Substitutions in a nanobody against a DUF167 protein

The target was a DUF167 domain-containing protein from Pirellulaceae, or possibly one domain of it. The site spanned several strands, their neighbouring loops and one face of a helix. All structures, and all judgments of whether binding rose, fell or held, were computed rather than measured.

Target sequence: MIEVAVHAKPGASKNVVGGTHDGRLQVRVTAPADKGKANAAIRKVLGKALSIPPSSIELISGATSRQKRFAIDADAQTADRIQNELQRLMTSG

Starting nanobody: QVQLVESGGGVVQAGGSLRLSCAASGSTKNIESMAWYRQAPGNVRRLVAAIYIIINTINYEDSVRGRFTISRDNAENTVSLQMNSLKPEDTAIYYCNVTRLNLRTGIIVSSWGQGTQVTVSS

The predicted pose of the binder on its target:
């Protein structure tokens, strides 16, 4: 189990995962700020960026906030890979 | 590294009250949440109450809503759980949990207390 802090930007011109805002991974989605739509879109683009199923990603807190916290269900080997990929995404933008 | 020291557990009659306290020390920068969990014998550890500091939100498990109150003292990095109208079903080991944000990875890292026993007798 990994928990990831996300800074969400709904209503963006395109879907992008990368860069940082106050130590949080930036996630831009085209979906509107409507709670269900933006949160579902974030799970989808984050899953694609980390090469994991969106079903393994659960919103823990921040349903109505740009600062969101997600839990990722992963075994130890997958968790190590995800941690390395997060570090890369945080620095690449 | 965060050290967590829990206190306030004990034995109490049904309908009674207890106040748990947890002091966080050490590397207490970038705290994301402070929470209490509990584990009854033979069961998994479950969330009781959490303060999500960045979004200023408090969550409670349904079975404790209205009876338990979680609170935080920012100056002392202390989280407390006021437990009123206690029931035998509240008997468990209660664990303090503090999470911090790793700024290099964006991963939230947990620290856990050793636990304090709460026993509610009929």
């Amino acid at each position: 189990m990994i928990e990831v802090a996300v800074h969400a930007k709904p209503g963006a011109s395109k879907n992008v995962v990368g860069g940082t805002h106050d130590g949080r991974l930036q996630v831009r989605v085209t979906a509107p700020a409507d709670k269900g739509k933006a949160n579902a879109a974030i799970r989808k683009v984050l899953g694609k960026a980390l090469s994991i199923p969106p079903s393994s990603i659960e919103l823990i807190s921040g349903a109505t906030s740009r600062q969101k916290r997600f839990a990722i269900d992963a075994d130890a080997q997958t968790a190590d890979r995800i941690q390395n990929e997060l570090q890369r995404l945080m620095t690449s933008g | 590294q965060v050290q967590l020291v829990e206190s306030g557990g004990g034995v109490v009659q049904a309908g009674g009250s207890l106040r748990l306290s947890c002091a966080a020390s050490g590397s207490t920068k970038n705290i994301e949440s402070m929470a209490w969990y509990r584990q009854a014998p033979g069961n998994v550890r479950r969330l009781v109450a959490a303060i999500y500091i960045i979004i200023n939100t408090i969550n409670y498990e349904d079975s404790v809503r209205g009876r338990f109150t979680i609170s935080r003292d920012n100056a002392e990095n202390t989280v407390s759980l006021q437990m009123n109208s206690l029931k035998p079903e509240d008997t468990a080991i209660y664990y303090c949990n503090v999470t911090r944000l790793n700024l290099r990875t964006g991963i939230i890292v947990s620290s856990w207390g050793q636990g304090t026993q709460v026993t509610v007798s009929s």

Residues are numbered sequentially along each chain, without an antibody scheme. Every substitution was in the binder, and each round was compared with the working design, the best one so far.

At the start, the binder's CDR3 paired backbone to backbone with a target strand, Gly106 bonding to target Ala5 and Ile108 to target Glu3. Between them, binder Ile107 rested against target Ile2, Gln83 and Leu86. CDR1 reached the target's Arg24 and Arg69, and CDR2 lay against its Arg24, Ser61 and Gln67.

Round 1 paired R104S with G106A in CDR3 and was predicted to be tolerated, with no real gain. Position 104 only grazed the target helix with either side chain. Ala106 kept the backbone bond and added packing against target Arg24, Leu25 and Met90, but binder Tyr52 and Ile54 lost their contacts, perhaps cancelling the benefit. Neither substitution was kept.

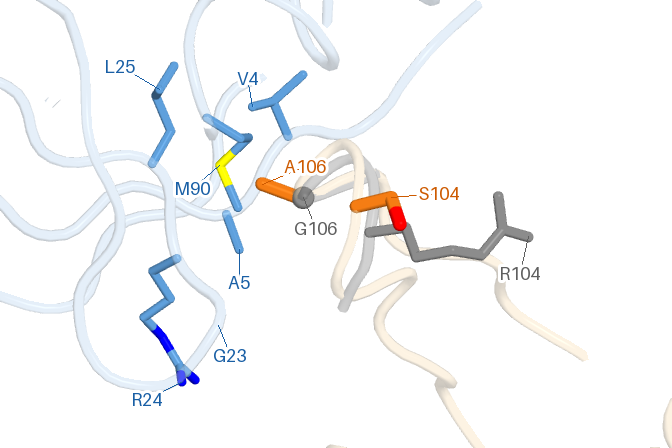
G106A and R104S near target Ala5, Arg24, Leu25 and Met90, with old side chains gray, new ones orange and target residues blue. These views use one predicted model apiece and draw its polar contacts as dashes; the text counts only contacts that most of the models share.

Round 2 combined E32M in CDR1 with T105I and I107V in CDR3, a set predicted to be harmful. The nanobody adopted a different pose. Binder Glu32 had formed a salt bridge with target Arg24, whereas the uncharged methionine lay against Gln87 and Met90 on the target helix. Positions 105 and 107, previously on that helix, had no steady contact.

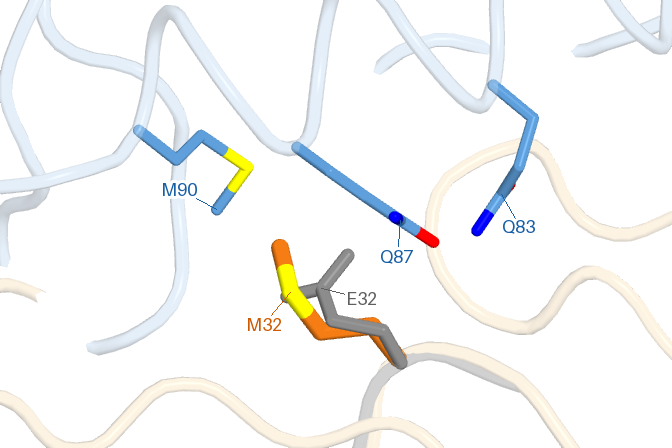
E32M beside target Gln83, Gln87 and Met90, with the old binder overlaid on the variant's pose.

In round 3, L103Q and I108E were predicted to be severely damaging. No reliable pose emerged. Binder Leu103 had been peripheral, but Ile108 had packed against target Glu3, Ala5 and Arg69. A glutamate there would give up hydrophobic surface and might be repelled by Glu3.

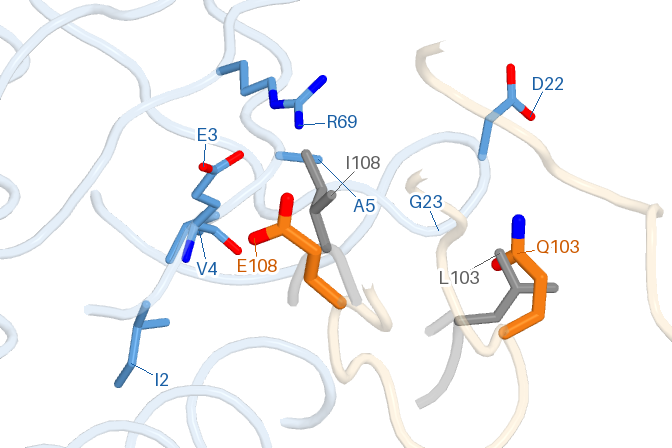
I108E and L103Q overlaid on the working design's pose, near target Glu3, Ala5, Gly23 and Arg69.

S33A, G106M and I107Y, tested in round 4, were predicted to be very harmful, and the binder could not be placed with confidence. Alanine removed the hydroxyl through which binder Ser33 could bond to target Arg69. The other two substitutions added bulk where CDR3 met the target strand, plausibly crowding it.

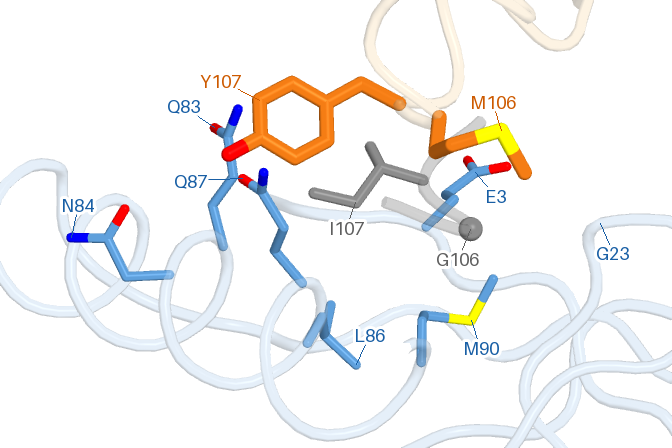
I107Y and G106M overlaid on the working design's pose, near target Glu3, Gln83, Leu86 and Met90.

Round 5 introduced L101F and I108P, which were predicted to be highly damaging. The pose changed: Phe101 lacked the leucine's packing on target Gly23 and Arg24, and Pro108 sat against target Arg88. Proline has no backbone amide hydrogen, so it probably could not sustain the pairing with target Glu3.

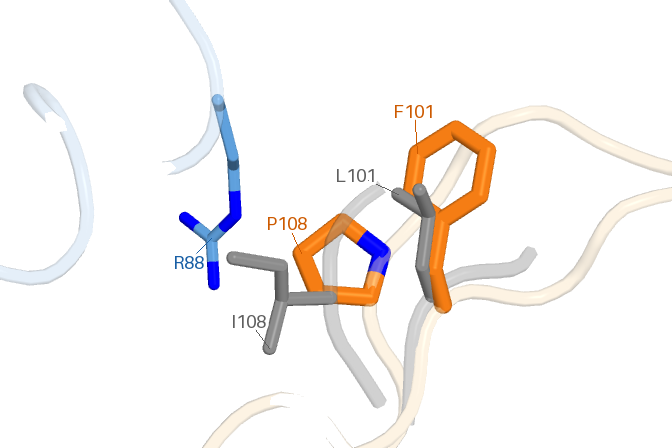
I108P and L101F with target Arg88, the old binder overlaid on the variant's pose.

For round 6, L103I joined G106A, and the pair was predicted to be advantageous. Ile103 settled against target Gly23, which the leucine had only brushed. Ala106 again kept its backbone bond while reaching target Arg24, Leu25 and Met90, suggesting that its methyl group filled a small hollow. This time no contacts were lost elsewhere, though neither substitution was tested alone. Both entered the working design.

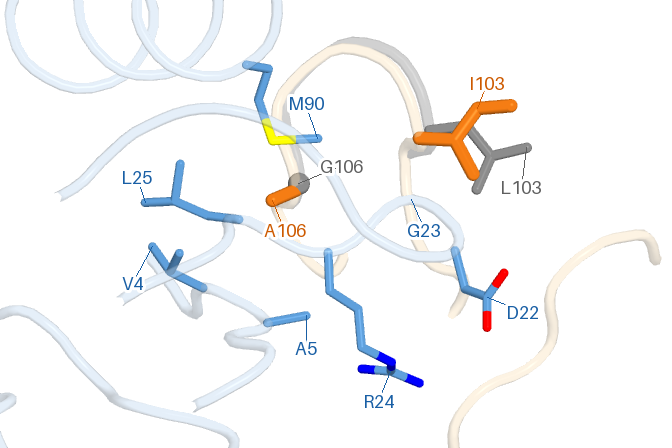
G106A and L103I among target Ala5, Gly23, Arg24, Leu25 and Met90.

Round 7, with Y52T in CDR2 and L101F, was predicted to be very harmful and gave no dependable pose. Binder Tyr52 had made only light contact with target Ser61 and Arg69, while Leu101 had packed on target Gly23 and Arg24. Both variants carrying Phe101 fared badly, hinting that a rigid ring fitted poorly there, but each had a second substitution.

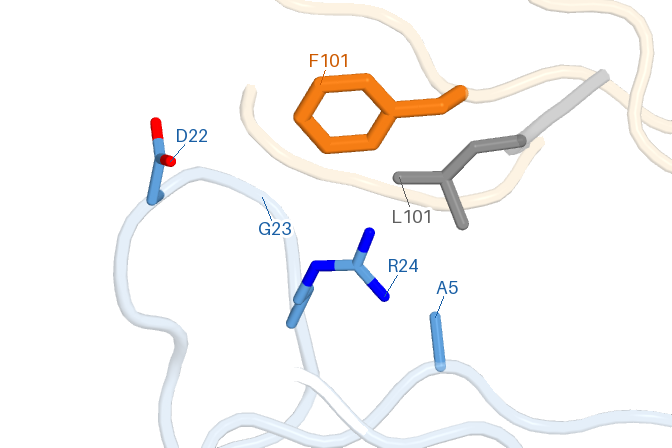
L101F beside target Ala5, Asp22, Gly23 and Arg24.

Round 8 changed three consecutive residues through A106V, I107H and I108Y, and was predicted to be severely damaging. The complex could not be modelled confidently. All three original residues had packed closely along the paired strand, so the added bulk, or histidine's polarity beside target Ile2 and Leu86, may have disrupted the fit.

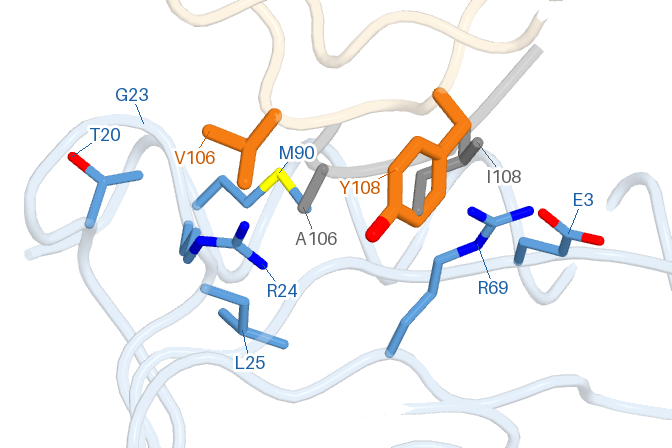
I108Y and A106V near target Glu3, Arg24, Leu25, Arg69 and Met90.

In round 9, R104Y with A106Y was predicted to be highly harmful, leaving the pose unresolved. Binder Arg104 had hardly engaged the target, so the likelier cause was position 106, where a ring replaced a methyl group nestled among target Arg24, Leu25 and Met90.

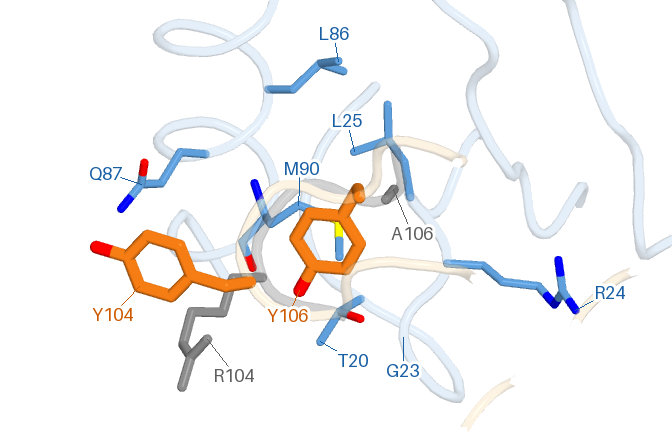
A106Y and R104Y overlaid on the working design's pose, near target Arg24, Leu25, Gln87 and Met90.

Round 10 brought together S33Y, T99D and I108V, and was predicted to be damaging. Asp99 made a salt bridge with target Arg69, which Thr99 had only skimmed in the working design. However, Tyr33 lost the serine's hydrogen bond to that arginine. The shorter Val108 kept its backbone bond but no longer packed on target Glu3 or Ala5, and binder Ile54 lost target Arg24 and Gln67. The new salt bridge apparently could not cover these losses.

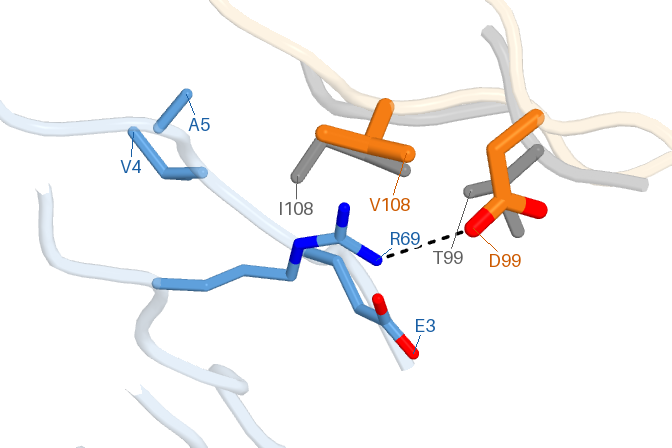
I108V and T99D beside target Glu3, Val4, Ala5 and Arg69.

The round 11 substitutions, I54D, A106W and I108D, were predicted to be very damaging, with no credible pose. Aspartates replaced two hydrophobic residues, one that had lain on target Arg24 and Gln67 and one beside the acidic target Glu3. Tryptophan was probably also far too large for the space around binder Ala106.

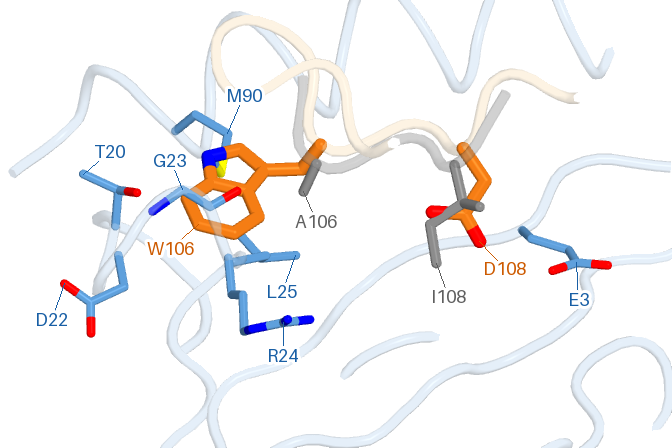
A106W and I108D overlaid on the working design's pose, near target Glu3, Arg24, Leu25 and Met90.

Round 12 tested S33Y with I103E and was predicted to be harmful. Glu103 still packed on target Gly23, but Tyr33 made no steady contact in place of the bond to target Arg69. As in round 10, binder Ile54 lost its packing, suggesting that a large residue at 33 disturbed the neighbouring CDR2.

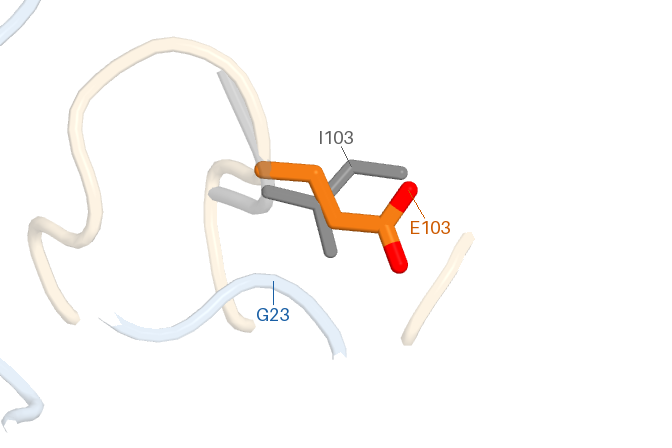
I103E beside target Gly23.

In round 13, I54V, T99S and R104E were predicted to be helpful. Val54 preserved the packing on target Arg24 and Gln67, and Glu104 stayed as peripheral as the arginine had been. Ser99 formed a hydrogen bond to target Arg69 where the threonine had been making only slight contact. That bond was a plausible source of the gain, although the three effects could not be separated. All three were carried into the working design.

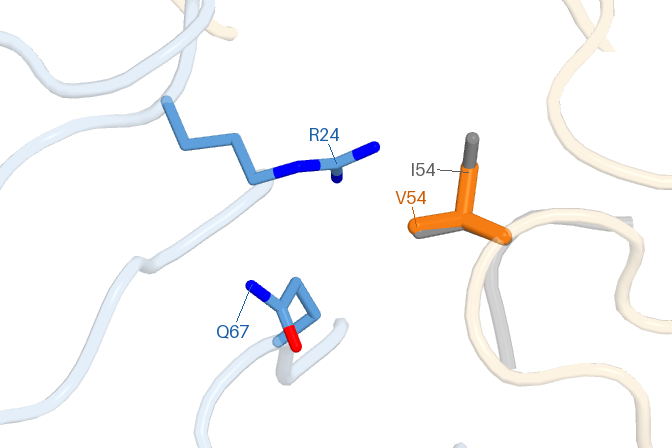
I54V against target Arg24 and Gln67.

Round 14 paired I103Y with I107N and was predicted to be severely harmful. Tyr103 maintained contact with target Gly23, but the polar Asn107 only grazed the surface around target Ile2, Gln83 and Leu86 that isoleucine had covered. Binder Val54 and Leu101 also lost target Arg24, and Ala106 lost target Leu25, as though an anchor had loosened.

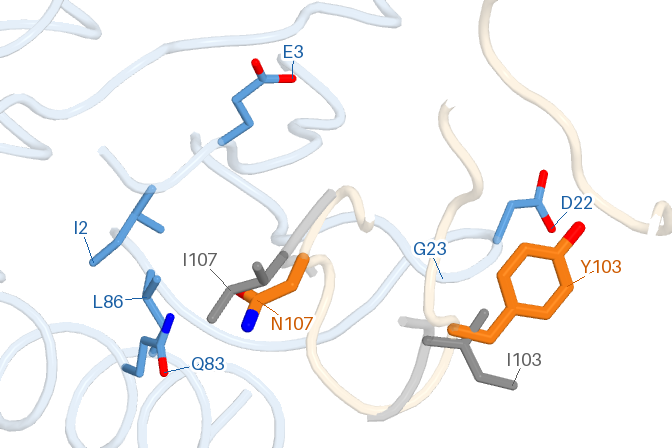
I107N and I103Y near target Ile2, Gly23, Gln83 and Leu86.

S99R and I103L, in round 15, were predicted to be damaging. Leu103 still lay on target Gly23. Arg99 gained a salt bridge with target Glu3, but put a positive charge close to target Arg69, the serine's former partner. Repulsion may explain why binder Ser33 also lost its bond to that arginine. Binder Thr105 gained packing on target Gln87, while Tyr52 and Val54 each lost a contact.

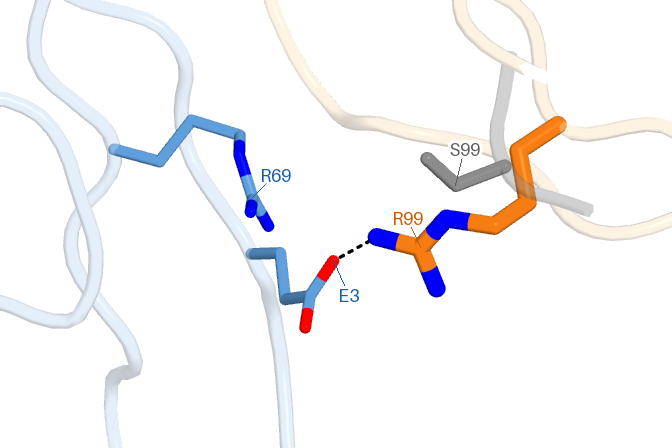
S99R with target Glu3 and Arg69.

Round 16 combined S33L, L101P and I103Y, with an effect predicted to be harmful. Leu33 could not reproduce the serine's hydrogen bond to target Arg69. Pro101 kept target Gly23 but traded Arg24 for Ala5, and Tyr103 remained on Gly23. Although binder Thr105 gained target Gln87, Val54, Ile107 and Ile108 each lost some packing, consistent with a looser fit.

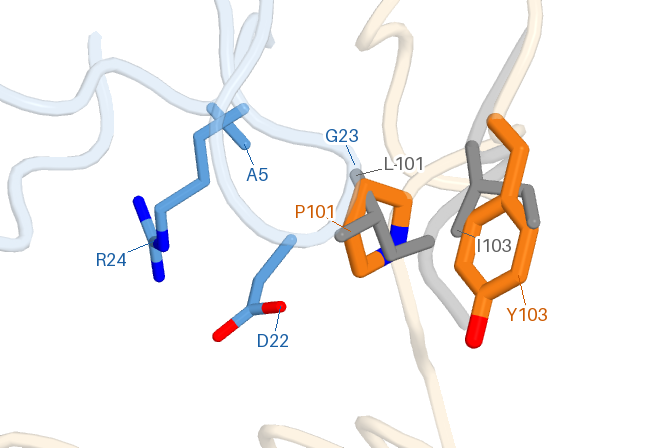
L101P and I103Y near target Ala5, Asp22, Gly23 and Arg24.

Round 17 tried L101N, T105Y and I107S, which were predicted to be highly damaging. Asn101 exchanged the leucine's packing for a hydrogen bond to the backbone of target Gly23, and Tyr105 made fuller contact with the target helix at Gln83 and Gln87. Yet the small, polar Ser107 scarcely reached the target, and binder Val54 and Ile108 each lost a contact. As in round 14, lost hydrophobic packing at 107 seemed costly.

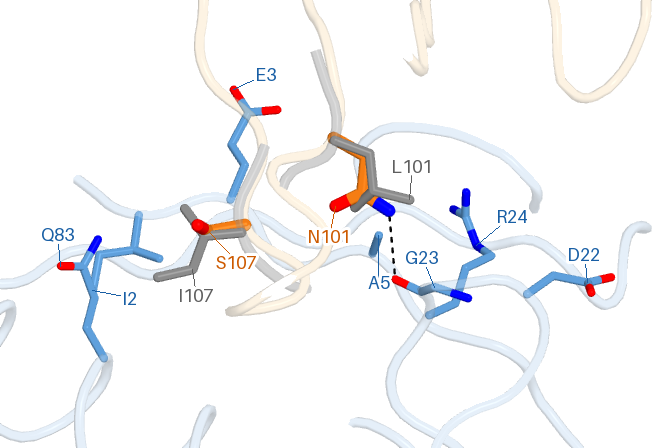
L101N and I107S near target Ile2, Glu3, Gly23, Arg24 and Gln83.

The best design overall came from round 13 and carried I54V, T99S, L103I, R104E and G106A. It was predicted to bind better than the starting nanobody, with moderate confidence in the modelled interface.

Final nanobody: QVQLVESGGGVVQAGGSLRLSCAASGSTKNIESMAWYRQAPGNVRRLVAAIYIVINTINYEDSVRGRFTISRDNAENTVSLQMNSLKPEDTAIYYCNVSRLNIETAIIVSSWGQGTQVTVSS

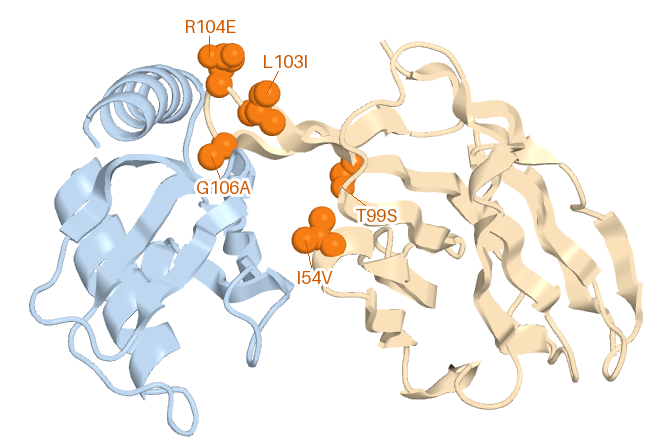
The final complex, with the target pale blue, the binder pale orange and side chains differing from the start as orange spheres.

Taken together, the predictions favored a binder whose CDR3 paired with the target strand at Glu3 and Ala5, carrying a small alanine at 106 and hydrophobic isoleucines at 107 and 108. They also favored serines at 33 and 99 bonding to target Arg69, Glu32 pairing with target Arg24, and aliphatic side chains at 54 and 101 packing on that same arginine. Binder positions 103 and 104 appeared less demanding, with isoleucine and glutamate in the best design.

Because substitutions always came in groups, the warnings are inferences. The predictions disfavored anything larger than alanine at 106, polar or aromatic residues at 107, acids or proline at 108, phenylalanine at 101, bulk at 33 and a positive charge at 99. Variants that gained a salt bridge or hydrogen bond while giving up established packing were consistently predicted to bind less well.